A binder at this site on an IclR-ED domain-containing protein from the Klebsiella/Raoultella group faced a mixed chemical problem: covering nonpolar side chains while accommodating the arginines and exposed backbone groups beside them.

Target sequence, possibly one domain of the protein: MLAVGHAYLAGTPLAKVAQTALDNLGKALGESCSAATLDGDNVLYIARAAVNNLLSIDLGRGSRLPAWATSMGRVLLSALPEEQLEVTLSRVTLIRYTPHTLCDLSGLRAEIARVRMQGYALADRQIEVGLCSLAVPVLSRHGQVVAALNVGVPAATVSAAALKEGSRPLRRAAMDLSLQL

Starting 73-residue minibinder: SLLFYKNFVLDSAEDFPEDILLRLYKRFRELLKRAKREDDGSPASKEKIEIYREMIEALRKVLKRKFGVDVSA

The two are predicted to dock like this:
């Protein structure tokens, strides 16, 4: 069942509805926006509205990045039951992608706890030195976090605080998407 | 966990328009009803019910304070 649902999420109404929401959000904000699901230890991109390329690699539907190092991944990990989170954390390989990467296990556990308490993940220069991103969860009609949405901004010109302050359209988009499920 | 999603809603609710708040309220009332029907007495079932109650109360307070809308608890 989950394997069939997994394939459908990659090409399903969620991806299409998310793409529309992201196109509108990206146009309104002038910034790149993405949607992803959790697949093992990675986020799997299901939609993206690219305004600029803030990463060294091209991203689009089907792209995969490590969950522990990304804003969307930290949201999705934070939504896991504690036992599942511990299994995932026990097997990740922590890599210093930038001087700012949170790449020690105790620090990562503290970050996940912070994400759970605050309800969003802010990843400041974690996977690319030029990228600051903020992610929020998408809830299914059955009360499960099934995806995350994010906005990515140039870290050199938009502070983490300013990104949080300007995140109202992202939060609205994620909630409206949740309500369509 | 559902606690994480509660904290997202609590952090965000002040910024939602009235129509989104009303739809969320309706959604969580339905989830609460389902959780009560499925309650097996376990700590996990009780926590789920309490989390939905807290989310509903937070939404009700924002609706009343910002929009003058009264909904049932």
């Amino acid at each position: 069942m989950l394997a069939v649902g997994h394939a459908y999420l990659a090409g399903t109404p969620l991806a299409k509805v998310a793409q529309t929401a992201l196109d509108n959000l990206g146009k309104a904000l002038g910034e790149s926006c993405s949607a992803a699901t959790l697949d093992g230890d990675n986020v799997l991109y299901i939609a993206r509205a690219a305004v600029n390329n803030l990463l060294s690699i091209d991203l689009g539907r089907g792209s995969r990045l490590p969950a522990w190092a990304t804003s969307m991944g930290r949201v999705l990990l934070s939504a896991l039951p504690e036992e599942q989170l511990e299994v995932t954390l026990s097997r990740v390989t922590l890599i210093r992608y930038t001087p700012h990467t949170l790449c020690d296990l105790s620090g990562l556990r503290a970050e996940i706890a912070r994400v759970r308490m605050q309800g969003y993940a802010l990843a400041d220069r974690q996977i690319e030195v030029g990228l600051c991103s903020l992610a929020v969860p998408v809830l299914s009609r059955h009360g499960q976090v099934v995806a995350a949405l994010n906005v990515g901004v140039p870290a050199a010109t938009v502070s983490a605080a300013a990104l949080k302050e300007g995140s109202r359209p992202l939060r609205r988009a994620a909630m409206d998407l949740s309500l369509q499920l | 966990s559902l606690l994480f999603y509660k904290n997202f809603v609590l952090d965000s609710a002040e910024d939602f328009p009235e129509d989104i708040l009303l739809r969320l309220y309706k959604r969580f009332r339905e989830l609460l009803k389902r959780a009560k029907r499925e309650d097996d007495g376990s700590p996990a079932s009780k926590e789920k019910i309490e989390i939905y109650r807290e989310m509903i109360e937070a939404l009700r307070k924002v609706l009343k304070r910002k929009f003058g809308v009264d909904v049932s608890a």

All structures and binding changes described here were computational predictions, not experimental observations. Each variant of the binder was compared with the parent sequence, the best design up to that point, and replaced it only by ranking better.

The first variant combined R23E and L31F in helix 2, where Arg23 formed a salt bridge with target Asp176 and Leu31 lay against target His142 and Gly143. Predicted binding was essentially unchanged. The salt bridge disappeared and Phe31 additionally reached target Arg141, so the effects were probably small or offsetting.

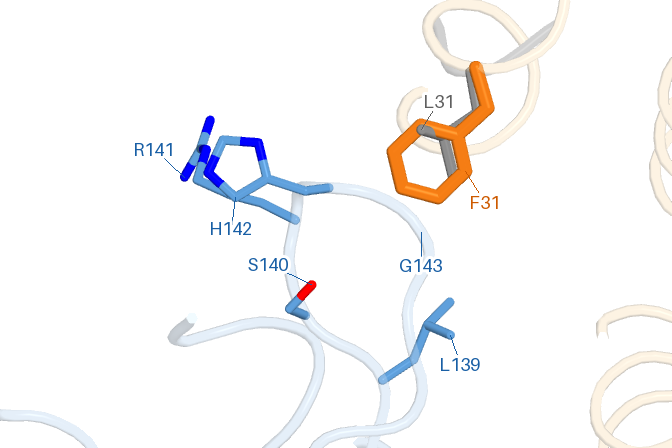
L31F beside target Arg141, His142 and Gly143, with the old side chain gray, the new one orange and target residues blue. The close-ups each come from a single predicted structure, whose polar contacts are dashed; some don't hold up in repeat predictions, and the text doesn't count them.

In helix 1, Y5N and N7Y replaced a tyrosine resting on target Pro137, Leu139, Val145 and Met175 and an asparagine hydrogen-bonded to the target's Arg116 backbone. The variant ranked worse. Asn5 kept only Leu139 while gaining a bond to the target's Gly143 backbone, and Tyr7 lacked the Arg116 bond. Either loss could have been responsible.

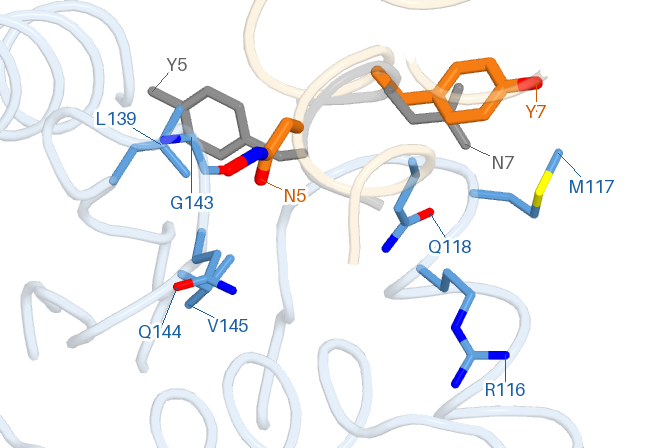
Y5N and N7Y with target Arg116, Met117, Leu139 and Gly143.

N7L altered only that asparagine, which also touched target Met117. Predicted affinity fell sharply. Leucine still met Met117, but its side chain could not hydrogen-bond to Arg116, and binder Ser1, Phe4 and Tyr5 each lost a contact. The amide therefore seemed to anchor the start of helix 1.

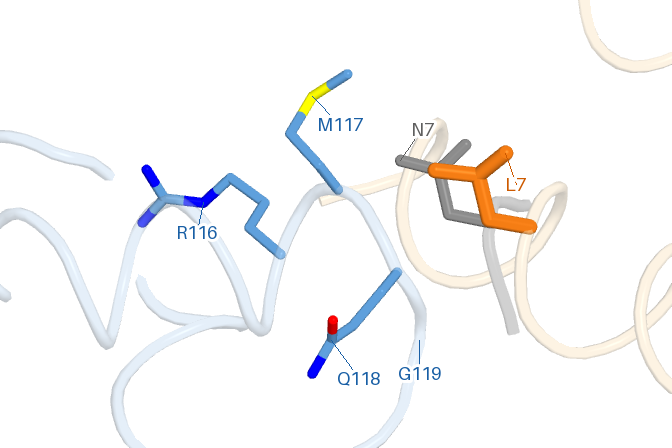
N7L near target Arg116 and Met117.

I20L changed a helix 2 residue lying on target Arg172 and Met175, and came with E47Q in helix 3, outside the interface. Predicted binding improved, and both mutations were carried forward. Leu20 touched only Met175 and Gln47 made no lasting target contact, so the contacts did not explain the gain.

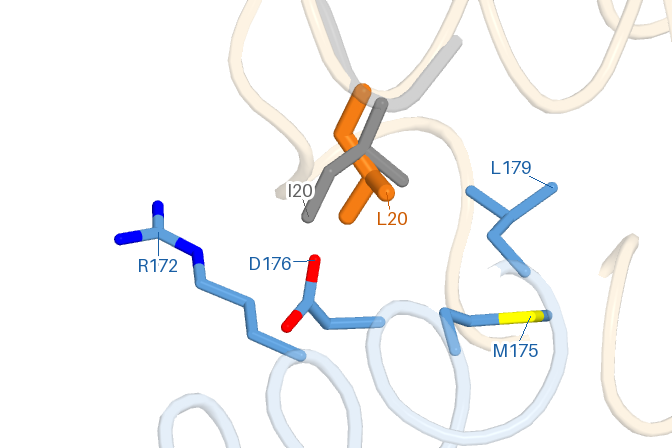
I20L with target Arg172, Met175 and Asp176.

F4K and F8W changed two rings on helix 1. Phe4 had nestled among target residues including Val75, Ala79, Val115 and Pro137, while Phe8 covered target Gly119, Val136, Pro137, Arg171 and Met175. This variant ranked far worse. Trp8 retained those partners, but Lys4 lost most of the pocket and sat near target Arg116, whose bond to binder Asn7 vanished. Lost packing and charge repulsion were plausible causes, although the bulk of tryptophan may have contributed.

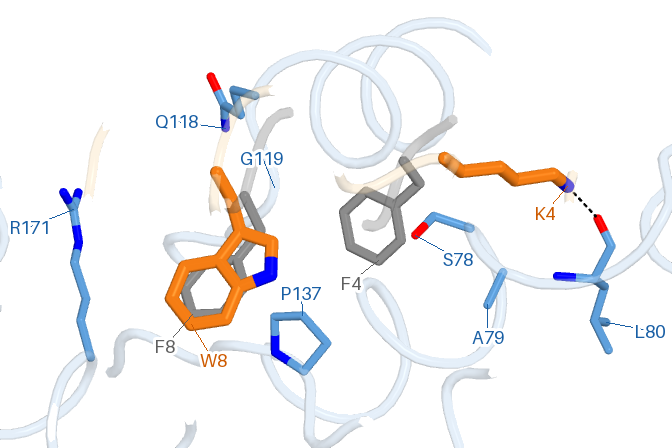
F4K and F8W with target Ala79, Leu80, Pro137 and Arg171.

D11N neutralized a helix 1 aspartate paired with target Lys164, while Y25H changed a helix 2 residue with no persistent target contact. Predicted affinity rose, and both entered the parent sequence. Asn11 exchanged the salt bridge for a hydrogen bond to the target's Gln118 backbone, and His25 stayed off the interface. The new bond may have helped, but neither mutation was tested alone here.

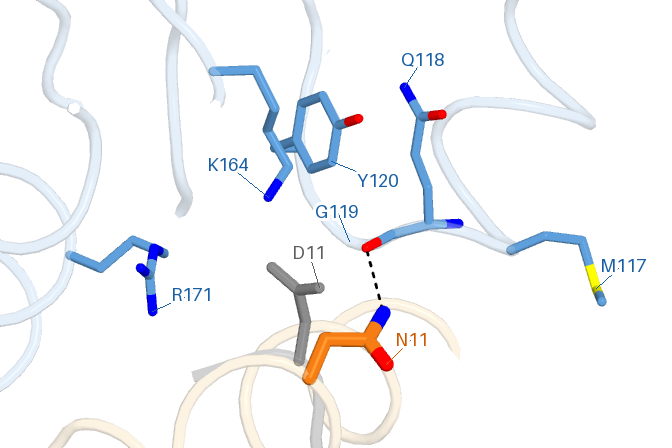
D11N near target Gln118 and Lys164.

L24A shortened a helix 2 side chain that touched target Met175 and Leu179. The variant ranked better and became the parent sequence. Ala24 kept Met175, which gained contact with binder Phe28 and lost it with binder Tyr5, Phe8 and Val9. The smaller residue may have let helix 2 settle more comfortably over the methionine.

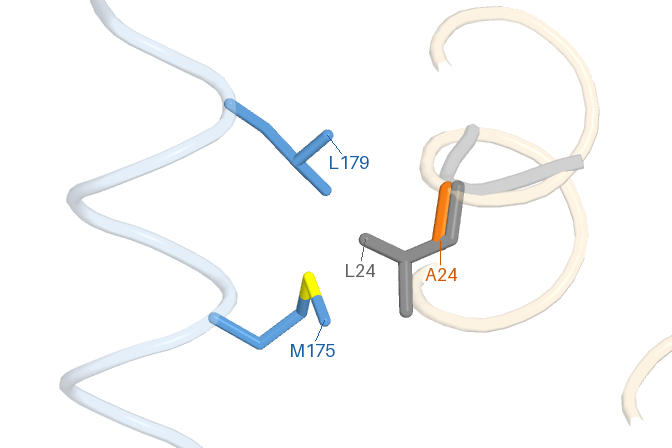
L24A facing target Met175 and Leu179.

L20F and R23K replaced the leucine now spanning target Arg172, Met175 and Asp176, and the arginine paired with that aspartate. Predicted binding was reduced. Lys23 formed no salt bridge, and neither Phe20 nor binder Phe28 reached Met175. Because an earlier variant had tolerated losing the bridge, a poorly fitting ring was the likelier, though unproven, cause.

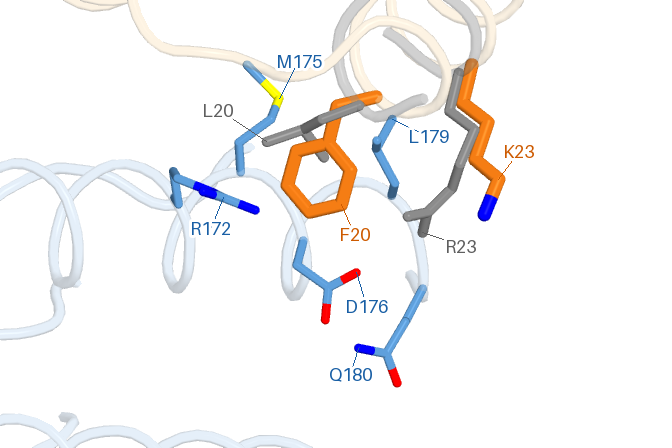
L20F and R23K with target Arg172, Met175 and Asp176.

N11D restored aspartate in place of the asparagine bonded to the target's Gln118 backbone. The ranking hardly moved, so Asn11 remained. Asp11 now paired with target Arg171, perhaps trading one polar interaction for a comparable one. This cautioned against crediting the earlier gain to D11N alone.

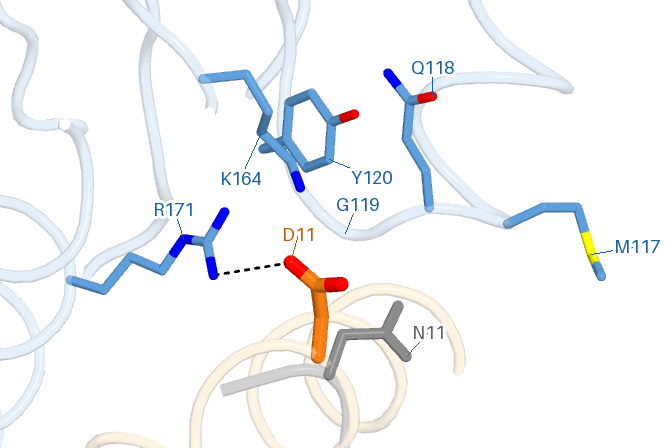
N11D near target Gln118 and Arg171.

F4V removed the ring from the target pocket around Val75 and Val115, alongside L59I at a noncontacting helix 3 position. Predicted affinity stayed about level. Val4 still touched target Ala79, Val115, Arg116 and Gly119, and binder Leu3 gained contact with Arg116, suggesting that a smaller nonpolar residue could suffice.

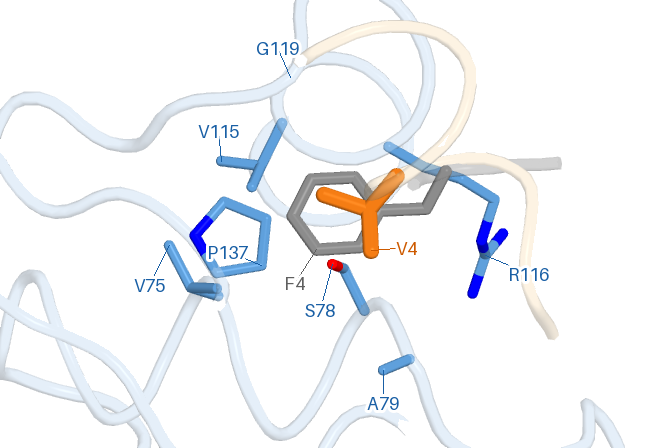
F4V among target Val75, Ala79, Val115 and Arg116.

Y5L and F8Q replaced two aromatics that together covered the target strand bearing Val136, Pro137 and Leu139. Predicted binding was greatly reduced. Leu5 retained only Leu139 and Gln8 only Pro137. Uncovering this nonpolar surface probably caused the decline, though the share of each mutation was unresolved.

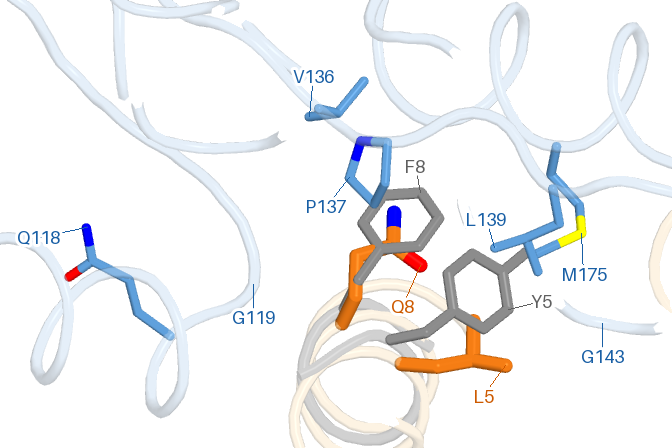
Y5L and F8Q with target Val136, Pro137 and Leu139.

F8A truncated one of those rings, while R27L removed a helix 2 arginine hydrogen-bonded to the target backbone at Ser178 and Leu179. Predicted affinity was lower. Ala8 kept only target Gly119 and Pro137, and Leu27 touched Leu179 without either bond. Both reduced burial and the loss of donors at the end of the target helix could have mattered.

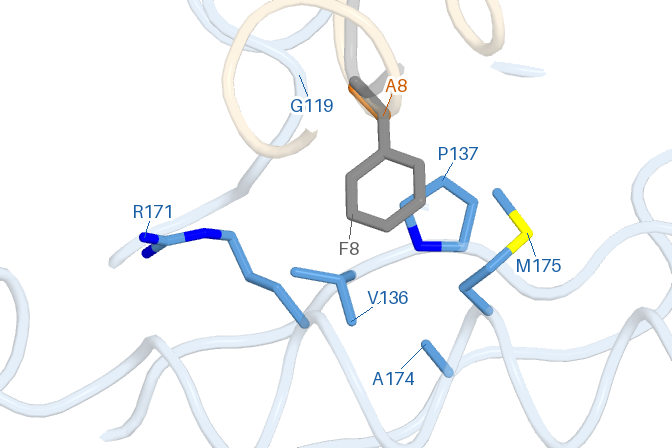
F8A near target Gly119, Val136 and Pro137.

S72P changed a loop residue near the binder's C-terminus that had no stable target contact. The variant ranked about the same. Proline made no contact either, as expected so far from the interface.

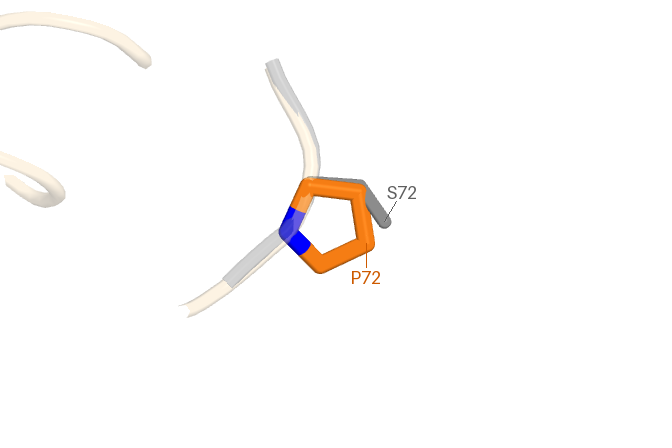
S72P, with no target residue close enough to be drawn.

F4V, again shrinking the pocket residue, was paired with L31N, which replaced the leucine on target His142 and Gly143. Predicted binding showed little change. Val4 sat as before, Asn31 only grazed the target, and binder Arg34 lost its hydrogen bond to His142. This edge of the interface apparently contributed little.

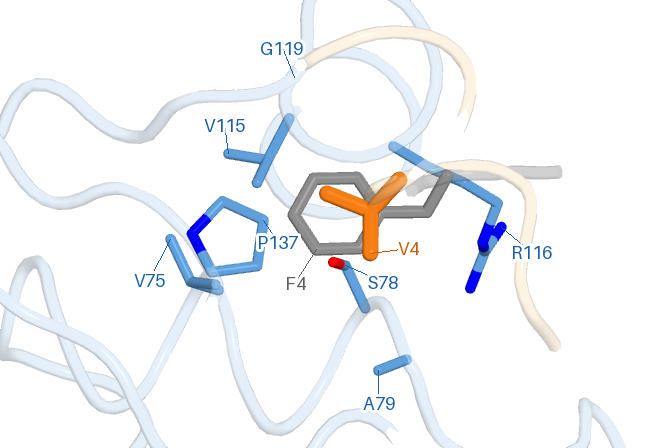
F4V with target Ala79, Val115 and Gly119.

N11Q and R23H altered the binder's partners for the target's Gln118 backbone and Asp176 side chain, respectively. Predicted affinity was similar to that of the parent sequence. Both new residues made only glancing contact, implying that neither polar interaction was essential.

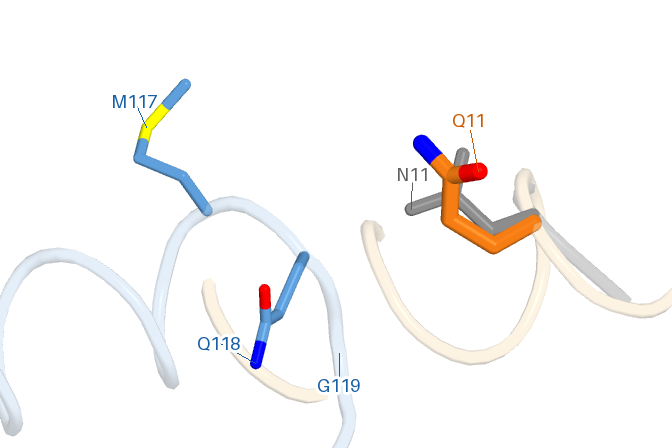
N11Q beside target Met117, Gln118 and Gly119.

N11T replaced the same asparagine, and D15W removed a helix 1 carboxylate bridging target Arg168 and Arg171. The ranking was effectively unchanged. Trp15 leaned on Arg168, Thr11 kept the Gln118 bond, and both Thr11 and binder Ser12 hydrogen-bonded to Arg171, possibly compensating for the lost salt bridges.

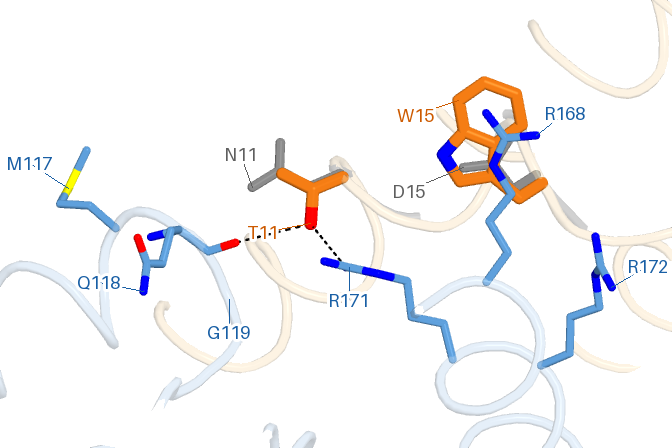
N11T and D15W with target Gln118, Arg168 and Arg171.

F8Y added a hydroxyl to the ring over target Val136 and Pro137, and A24Y enlarged the alanine against target Met175. Predicted affinity fell steeply. Both tyrosines touched Met175 and bonded to the target backbone, Tyr8 at Arg171 and Tyr24 at Met175, while binder Asp15 and Leu20 each lost a contact. Crowding around the methionine, or the cost of burying hydroxyls, may have outweighed the added bonds.

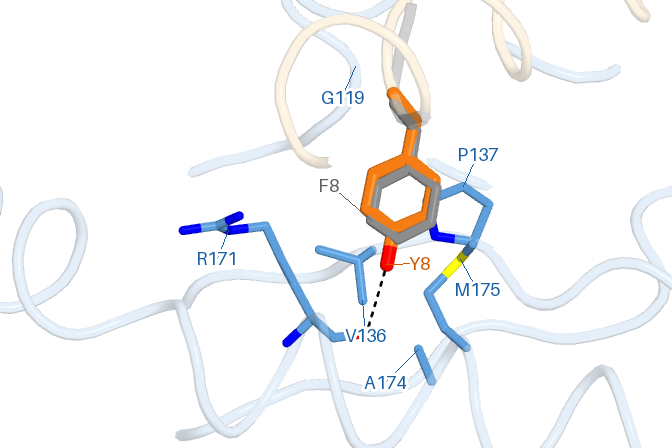
F8Y near target Pro137, Arg171 and Met175.

The best design overall was thus the parent sequence established by L24A, which also carried I20L, E47Q, D11N and Y25H. It ranked far better than the start, and its interface was predicted with confidence.

Final sequence: SLLFYKNFVLNSAEDFPEDLLLRAHKRFRELLKRAKREDDGSPASKQKIEIYREMIEALRKVLKRKFGVDVSA

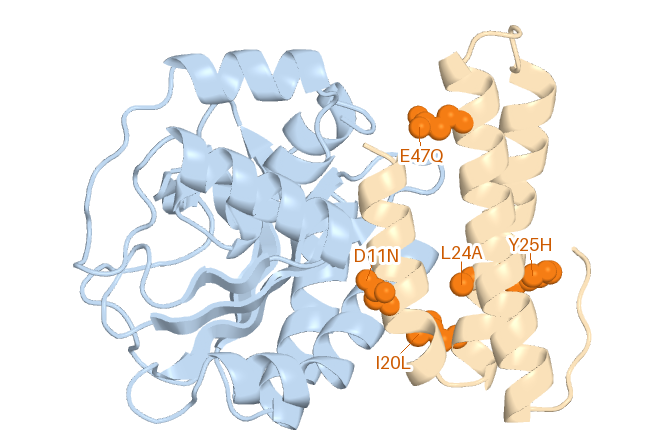
The final complex, with the target pale blue, the binder pale orange and side chains that differ from the start as orange spheres.

Taken together, the predictions favored a binder whose first helix covered the nonpolar target surface around Pro137. That meant phenylalanine or valine at position 4 and, on the evidence of paired mutations, Tyr5 and Phe8. The clearest polar requirement was binder Asn7, bonded to the target's Arg116 backbone. On helix 2, the preferred arrangement placed leucine at 20 and a small residue at 24 against target Met175, with Arg27 possibly adding useful backbone bonds. Binder positions 11, 15, 23 and 31 were more permissive.

The predictions argued against leucine at 7 and against combinations that put positive charge at 4, stripped the rings from 5 and 8, or added bulk at 8, 20 or 24. A comfortable fit appeared to matter more to predicted affinity than accumulating salt bridges and hydrogen bonds.